Engineer: The target is a DUF6287 domain-containing protein from Streptococcus.

Target sequence: MDISAIQNGDFSSVAGTWRNPTGIEFTFDKNGLVSDHSKISIEYAREIDHYLKASSVSKDGGAGAAIAFLPAGIPITMSVTSSSDNGYTDPSDTTQDRLWFGQQLINGHTDGFFYKVE

Starting antibody Fv, numbered sequentially along each chain: VH: QVQLQQSGPRLVRPSQTLSLTCAISGDSVNSQLTLWSWIRQSPSRGLEWLGRTLPFFDWSNDYAVSVKSRITVNPDTSRNQFTLQLNSVTPEDTALYYCARKVINAYGLDIWGQGTLVTVSS VL: QSALTQPASVSGSPGQSITISCTGTSSNIGKYNYVSWYQQHPDKAPKVLLYEVSLRASGVSSRFSGSKSGNTASLTISGLQAEDQADYHCSSYAGSGVMVFGGGTKLTVL

Folding the sequences together gives this model.
Amino acid sequence: MDISAIQNGDFSSVAGTWRNPTGIEFTFDKNGLVSDHSKISIEYAREIDHYLKASSVSKDGGAGAAIAFLPAGIPITMSVTSSSDNGYTDPSDTTQDRLWFGQQLINGHTDGFFYKVE
Amino acid sequence: QVQLQQSGPRLVRPSQTLSLTCAISGDSVNSQLTLWSWIRQSPSRGLEWLGRTLPFFDWSNDYAVSVKSRITVNPDTSRNQFTLQLNSVTPEDTALYYCARKVINAYGLDIWGQGTLVTVSS
Amino acid sequence: QSALTQPASVSGSPGQSITISCTGTSSNIGKYNYVSWYQQHPDKAPKVLLYEVSLRASGVSSRFSGSKSGNTASLTISGLQAEDQADYHCSSYAGSGVMVFGGGTKLTVL
């Protein structure tokens, strides 16, 4: 995973299909999210705590979500959604690259984390 | 304060299509990470999950094996609602039908509609 | 027939603890930690109590707790109260995007 390249609009390092523990899937190509209804916005993307925060936005109106591009070995932190630190601990498998989608972090909650399938 | 308001017919003839609507207020059918679901309840089978739609990835759908050949769940973005269509109904499809919301990265089926009792008979 | 097996009924006296079981298979409860519990009062829609086996939904009393062992999940209600009299349903993720429910349990408070 190359978060500097992603921040500049090159999603090649995350291209492929990603799946959460309950079987929800999405796909990236080199240009971003493969979707008619959603896109990744990098306009205000920034590196925080060694991972990249960006936004998932709806093309059709509606609530968006934060996305985090998490290289292997780098935990997600409360900086992704707020400045508050409530003792959150990343529950994901940090030995792998992960993507996280959500509006908030909930302790112990795992289905916001996606792992590359292929 | 998210609310789900159901509408649709209460009587359907065998072999016809059952169509129900779930209108959303306080949220959008296009919200990321949200599974818009249909569940039914009968005295003989209890709660039965039927299927759901997810706008996050171009309206991907999953359906229960028992109804997969007959069911469609469709979003309606212009009216901020989603629908259930169940084809070729029989008296065994008589049930109380619920729509419900599940948010990925949140808690179970957290918002439910009021329920619609649908009777399938001639 | 329900994909998950629950007792049809359980009963207890005020102040007691009761446990409701939910038994699935190695393809659902035994494989995934995505078990939820719902409370349903007469003529009402179900209300989520627990999710991911043991986590309480917002506003749910700490008297409700959950666990699983092998293919069986359990809901425990401590300090039983009259308002706990309801139907209780378990659910589990079952793979391939599919969710399944138990048959439901009627709790009677004596």

Analyst: All structures and binding outcomes here are computed, not measured.

Engineer: What does VH Ile104Val + Tyr107Gly do in CDR-H3?

Analyst: Computed binding goes down. VH Ile104 rests against target Ile24 and Asp111, while VH Tyr107 has no steady partner. The variant cannot be placed reliably, so a shorter reach from valine or a looser loop from glycine are only possible causes.

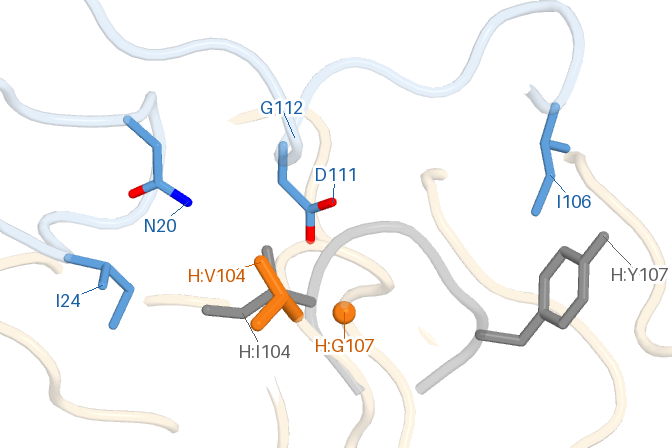
VH Ile104Val + Tyr107Gly overlaid on the parent pose near target Ile24 and Asp111, with old side chains gray, new ones orange and target residues blue. Throughout, dashed lines are the polar contacts of just the one model drawn; the text goes by what most predictions agree on, which may be fewer bonds.

Engineer: How about VH Arg52Lys + VL Glu52Asp?

Analyst: That pair is predicted to bind worse. VH Arg52 only grazes target Ile24, whereas VL Glu52 hydrogen-bonds to target His109. Aspartate keeps the charge but may be too short for that bond, though the variant's pose is uncertain.

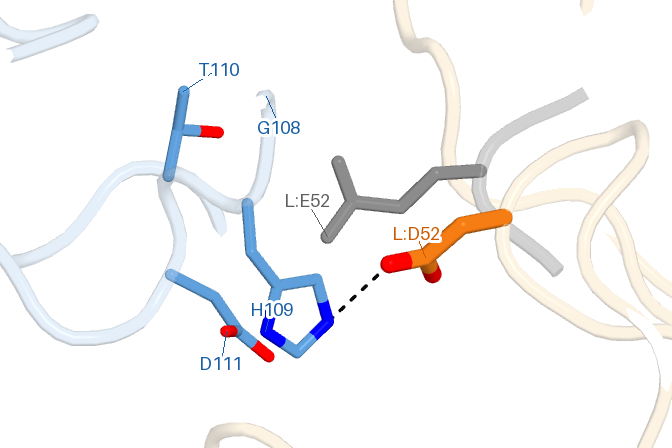
VL Glu52Asp beside target His109, Thr110 and Asp111.

Engineer: And VH Phe56Tyr + VL Tyr93Ser?

Analyst: Predicted binding falls. In the parent sequence, VH Phe56 lies against target Phe101, and VL Tyr93 covers target Thr22 and hydrogen-bonds to its backbone. The new contacts are unresolved, but burying a hydroxyl or removing a ring could each be costly.

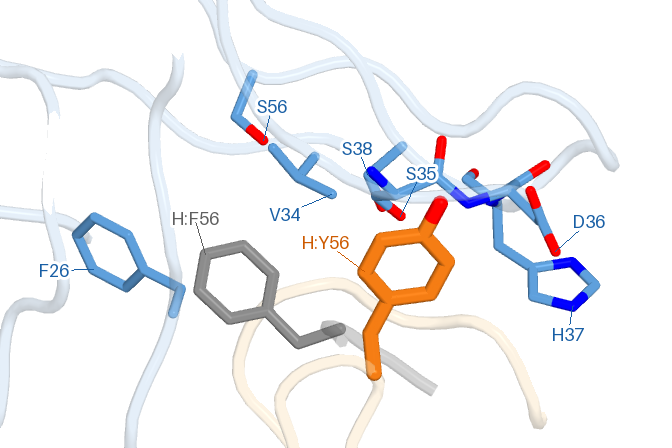
VH Phe56Tyr overlaid on the parent pose near target Phe26 and Ser38.

Engineer: What happens with VH Asn30Tyr + VL Tyr93Pro?

Analyst: Computed binding drops. The swaps remove side chains that hydrogen-bond to the target backbone, VH Asn30 at Asp60 and VL Tyr93 at Thr22. That loss may explain the result, but there is no dependable pose to confirm it.

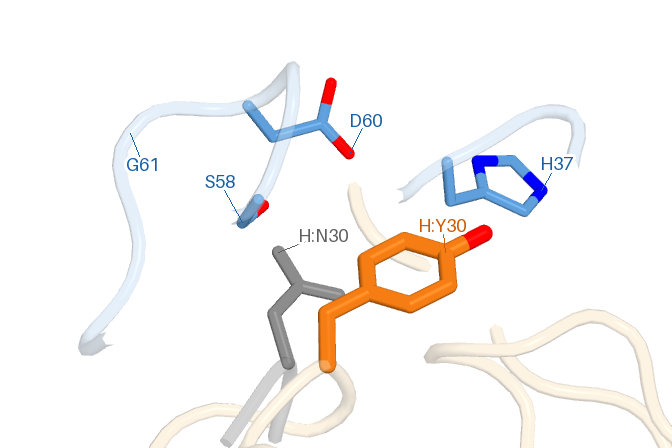
VH Asn30Tyr near target Ser58 and Asp60.

Engineer: What about VH Asn105Gly + VL Met99Trp?

Analyst: Computed binding goes up sharply, and this becomes the parent sequence. In CDR-H3, Asn105 hydrogen-bonds to target Phe101, His109 and Asp111; glycine holds His109 and Asp111 through its backbone alone. In CDR-L3, Met99 has no stable contact, while tryptophan reaches target Thr22. Glycine may relieve crowding and the large ring may fill a gap, but their contributions cannot be separated.

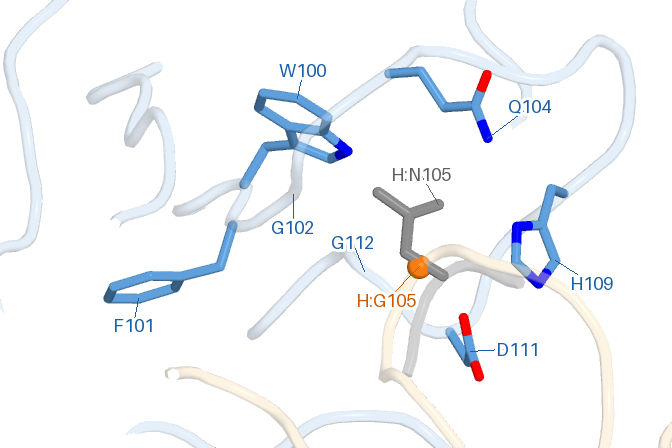
VH Asn105Gly among target Phe101, His109 and Asp111.

Engineer: How does VH Gln32Thr + Asp58Met compare with that parent?

Analyst: It is predicted to bind worse. Gln32 in CDR-H1 hydrogen-bonds to target Ser56 and the Val57 backbone. Threonine, probably too short, contacts only target Ala63 through Ala65. VH position 58 is marginal with either residue, and VH Trp59 loses its contact with target His37.

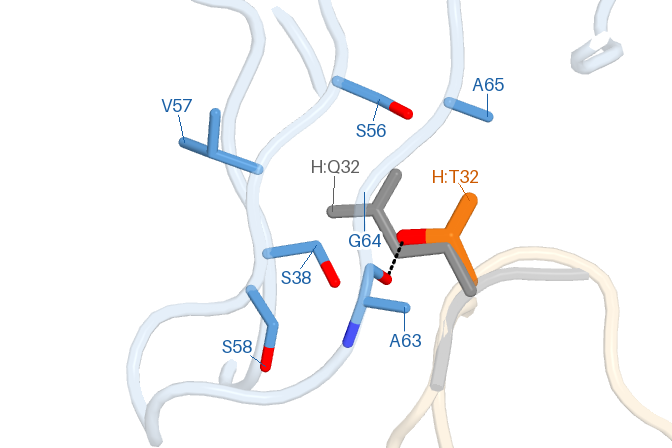
VH Gln32Thr near target Ser56, Val57 and Ala63.

Engineer: What comes of VH Pro55Asp + VL Glu52Ser?

Analyst: Computed binding goes down steeply. VH Pro55 hardly meets target His37 but may shape CDR-H2, and VL Glu52 hydrogen-bonds to target His109 and Thr110, which serine may not reach. Without a reliable pose, both explanations remain guesses.

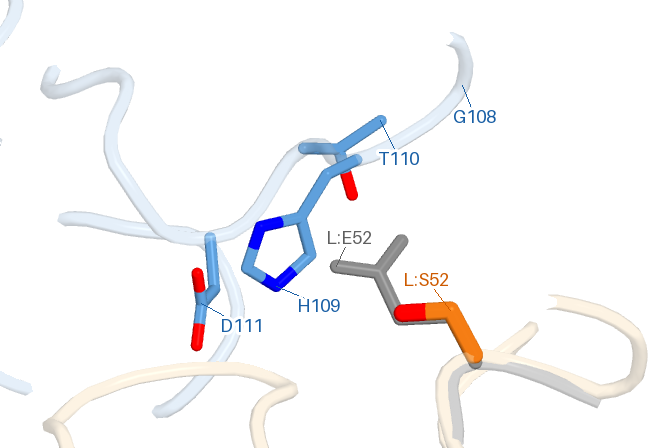
VL Glu52Ser overlaid on the parent pose beside target His109 and Thr110.

Engineer: And VH Phe57Met + VL Tyr51Ser?

Analyst: This variant is predicted to bind better, and both swaps carry forward. In CDR-H2, Phe57 contacts target Phe26 and Leu33, whereas methionine lies along Glu25 and Phe26, perhaps following that strand more easily. The VL framework serine gives up most of tyrosine's contact with target His109. VH Asp58 gains a hydrogen bond to the target His37 backbone, while VH Gly105 loses its bond to target His109.

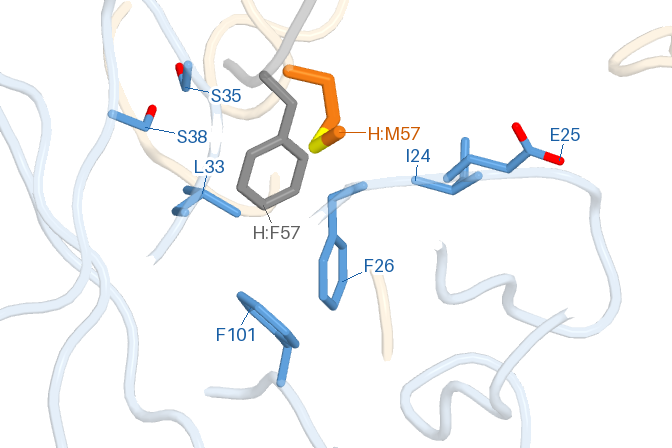
VH Phe57Met beside target Glu25, Phe26 and Leu33.

Engineer: What does the trial of VH Ile104Val + VL Ser51Tyr show?

Analyst: Predicted binding declines. VH Val104 keeps target Asp111 but loses Ile24, while the restored VL tyrosine and VH Gly105 regain their contacts with target His109. Valine features in an earlier setback too, suggesting that isoleucine's extra carbon matters, although neither trial isolates it.

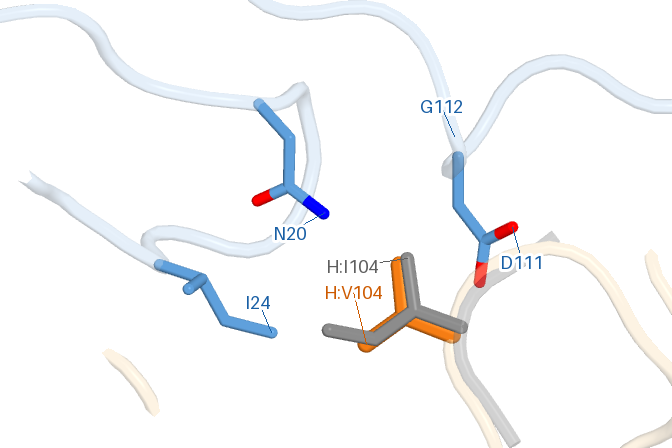
VH Ile104Val near target Ile24 and Asp111.

Engineer: How does VH Gln32Asp + Leu33Phe fare?

Analyst: Computed binding is about the same, so the parent sequence stays. Aspartate preserves glutamine's hydrogen bonds to target Ser38 and Ser56, and phenylalanine keeps leucine's contacts with target Ala65 and Phe101, though not Gly102. Gains and losses elsewhere in CDR-H1 and CDR-H2 may cancel.

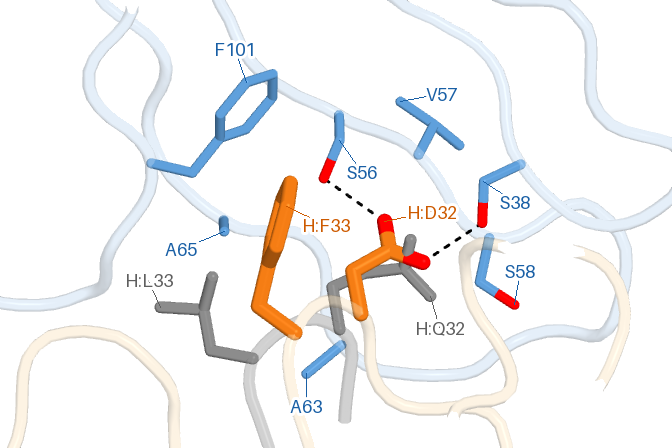
VH Gln32Asp + Leu33Phe among target Ser38, Ser56, Ala65 and Phe101.

Engineer: What about VH Met57Pro + Tyr107Ser?

Analyst: Computed binding goes up, making this the parent sequence. VH Pro57 trades target Glu25 for Leu33, keeps Phe26, and adds backbone hydrogen bonds to target Ser35 and Ser38, while VH Phe56 loses its own to Ser38. The rigid ring may hold the loop in a suitable shape. VH position 107 goes from touching target Ile106 to skimming His109, and its share of the gain is unknown.

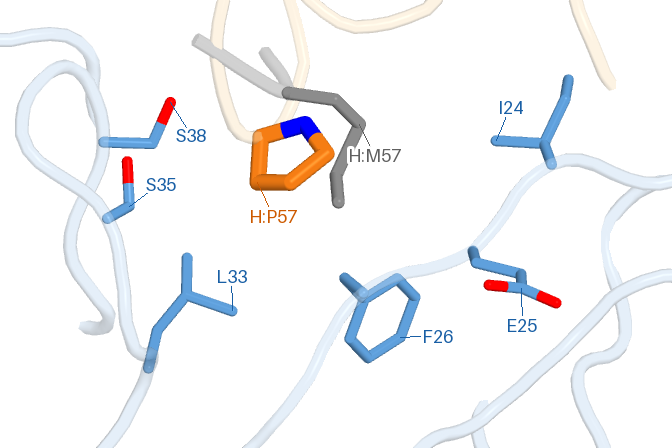
VH Met57Pro near target Phe26, Leu33, Ser35 and Ser38.

Engineer: And VH Ser31Lys + Gln32Met?

Analyst: Predicted binding is essentially unchanged, and neither swap is kept. Lysine makes fuller contact with target Ala63 than serine does. Methionine gives up glutamine's side-chain hydrogen bonds but lies against target Ser38 and Ser56 through Ser58, so packing may compensate.

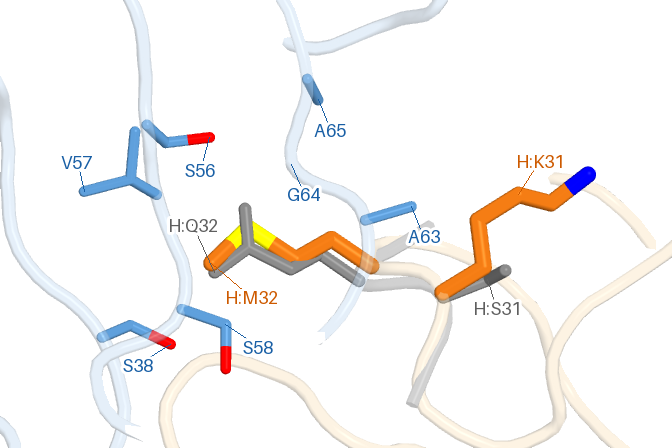
VH Ser31Lys + Gln32Met beside target Ser38, Ser56 and Ala63.

Engineer: What is the effect of VH Ile104Lys + VL Glu52Tyr?

Analyst: The design is predicted to bind far worse. Its placement is uncertain, so only the old contacts offer clues. Lysine could pair with target Asp111, but it also brings charge beside hydrophobic target Ile24. Tyrosine may be too bulky where glutamate fits against target His109 and hydrogen-bonds to Thr110.

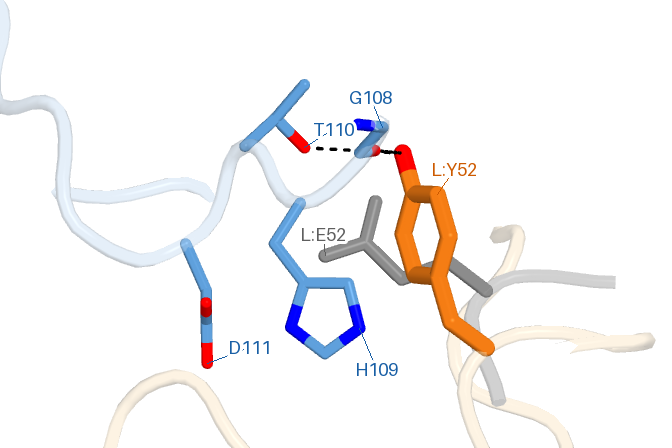
VL Glu52Tyr near target His109 and Thr110.

Engineer: How about VH Pro57Tyr + VL Ser51His?

Analyst: Computed binding falls a long way. VH Tyr57 merely brushes target His37, losing proline's packing with target Phe26 and Leu33 and its bonds to Ser35 and Ser38. VL His51 and VH Gly105 gain hydrogen bonds to target His109, apparently too little to offset this, and VL Glu52 and Leu55 lose some packing.

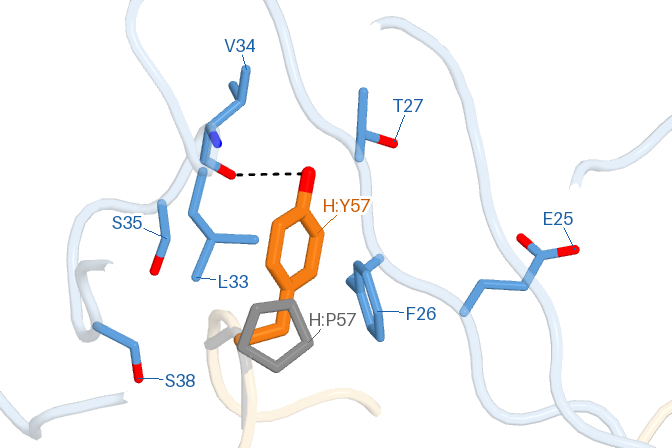
VH Pro57Tyr with target Phe26, Leu33, Ser35 and Ser38.

Engineer: And VH Gln32Trp + Gly105Lys?

Analyst: It is predicted to bind much worse. Tryptophan covers much of glutamine's patch but drops the hydrogen bonds to target Ser38 and Ser56, and neighboring VH Leu33 loses target Ala65 and Gly102. Lysine shifts the backbone bond of VH position 105 from target Asp111 to His109. Added bulk at either site may disturb the fit.

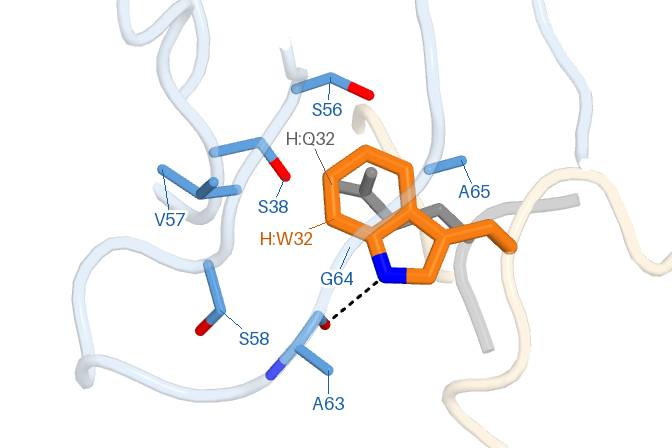
VH Gln32Trp near target Ser38, Ser56 and Ala65.

Engineer: Which design ranks best overall?

Analyst: The one carrying VH Phe57Pro + Asn105Gly + Tyr107Ser and VL Tyr51Ser + Met99Trp. It is predicted to bind far better than the start, with a confidently modelled interface.

Its sequence: VH: QVQLQQSGPRLVRPSQTLSLTCAISGDSVNSQLTLWSWIRQSPSRGLEWLGRTLPFPDWSNDYAVSVKSRITVNPDTSRNQFTLQLNSVTPEDTALYYCARKVIGASGLDIWGQGTLVTVSS VL: QSALTQPASVSGSPGQSITISCTGTSSNIGKYNYVSWYQQHPDKAPKVLLSEVSLRASGVSSRFSGSKSGNTASLTISGLQAEDQADYHCSSYAGSGVWVFGGGTKLTVL

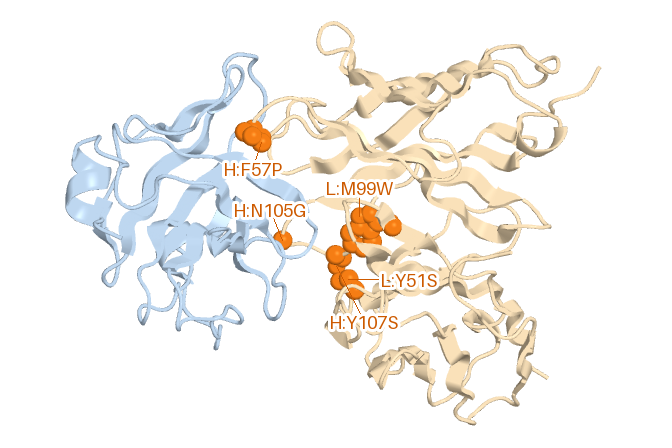
The whole final complex, with the target pale blue, the binder pale orange and side chains that differ from the start as orange spheres.

Engineer: What does this target want from a binder?

Analyst: The predictions favor hydrophobic packing bordered by hydrogen bonds, though paired swaps make each preference an inference. VH Leu33, Phe56 and Pro57 cover the patch formed by target Phe26, Leu33 and Phe101, while VH Leu35, Leu54 and Ile104 surround target Ile24. VH position 32 should reach target Ser38 and Ser56, as glutamine, aspartate and methionine do without tryptophan's bulk.

Around target His109 through Asp111, the favored arrangement is a small VH Gly105, a salt bridge from VH Lys102, and hydrogen bonds from VL Tyr34 and Glu52. Aromatic VL Tyr93 and Trp99 suit target Thr22, and serine suffices at VL position 51 and VH position 107. The predictions argue against shortening or charging VH Ile104, replacing VL Glu52 or Tyr93, and putting bulky side chains in place of VH Pro57 or Gly105.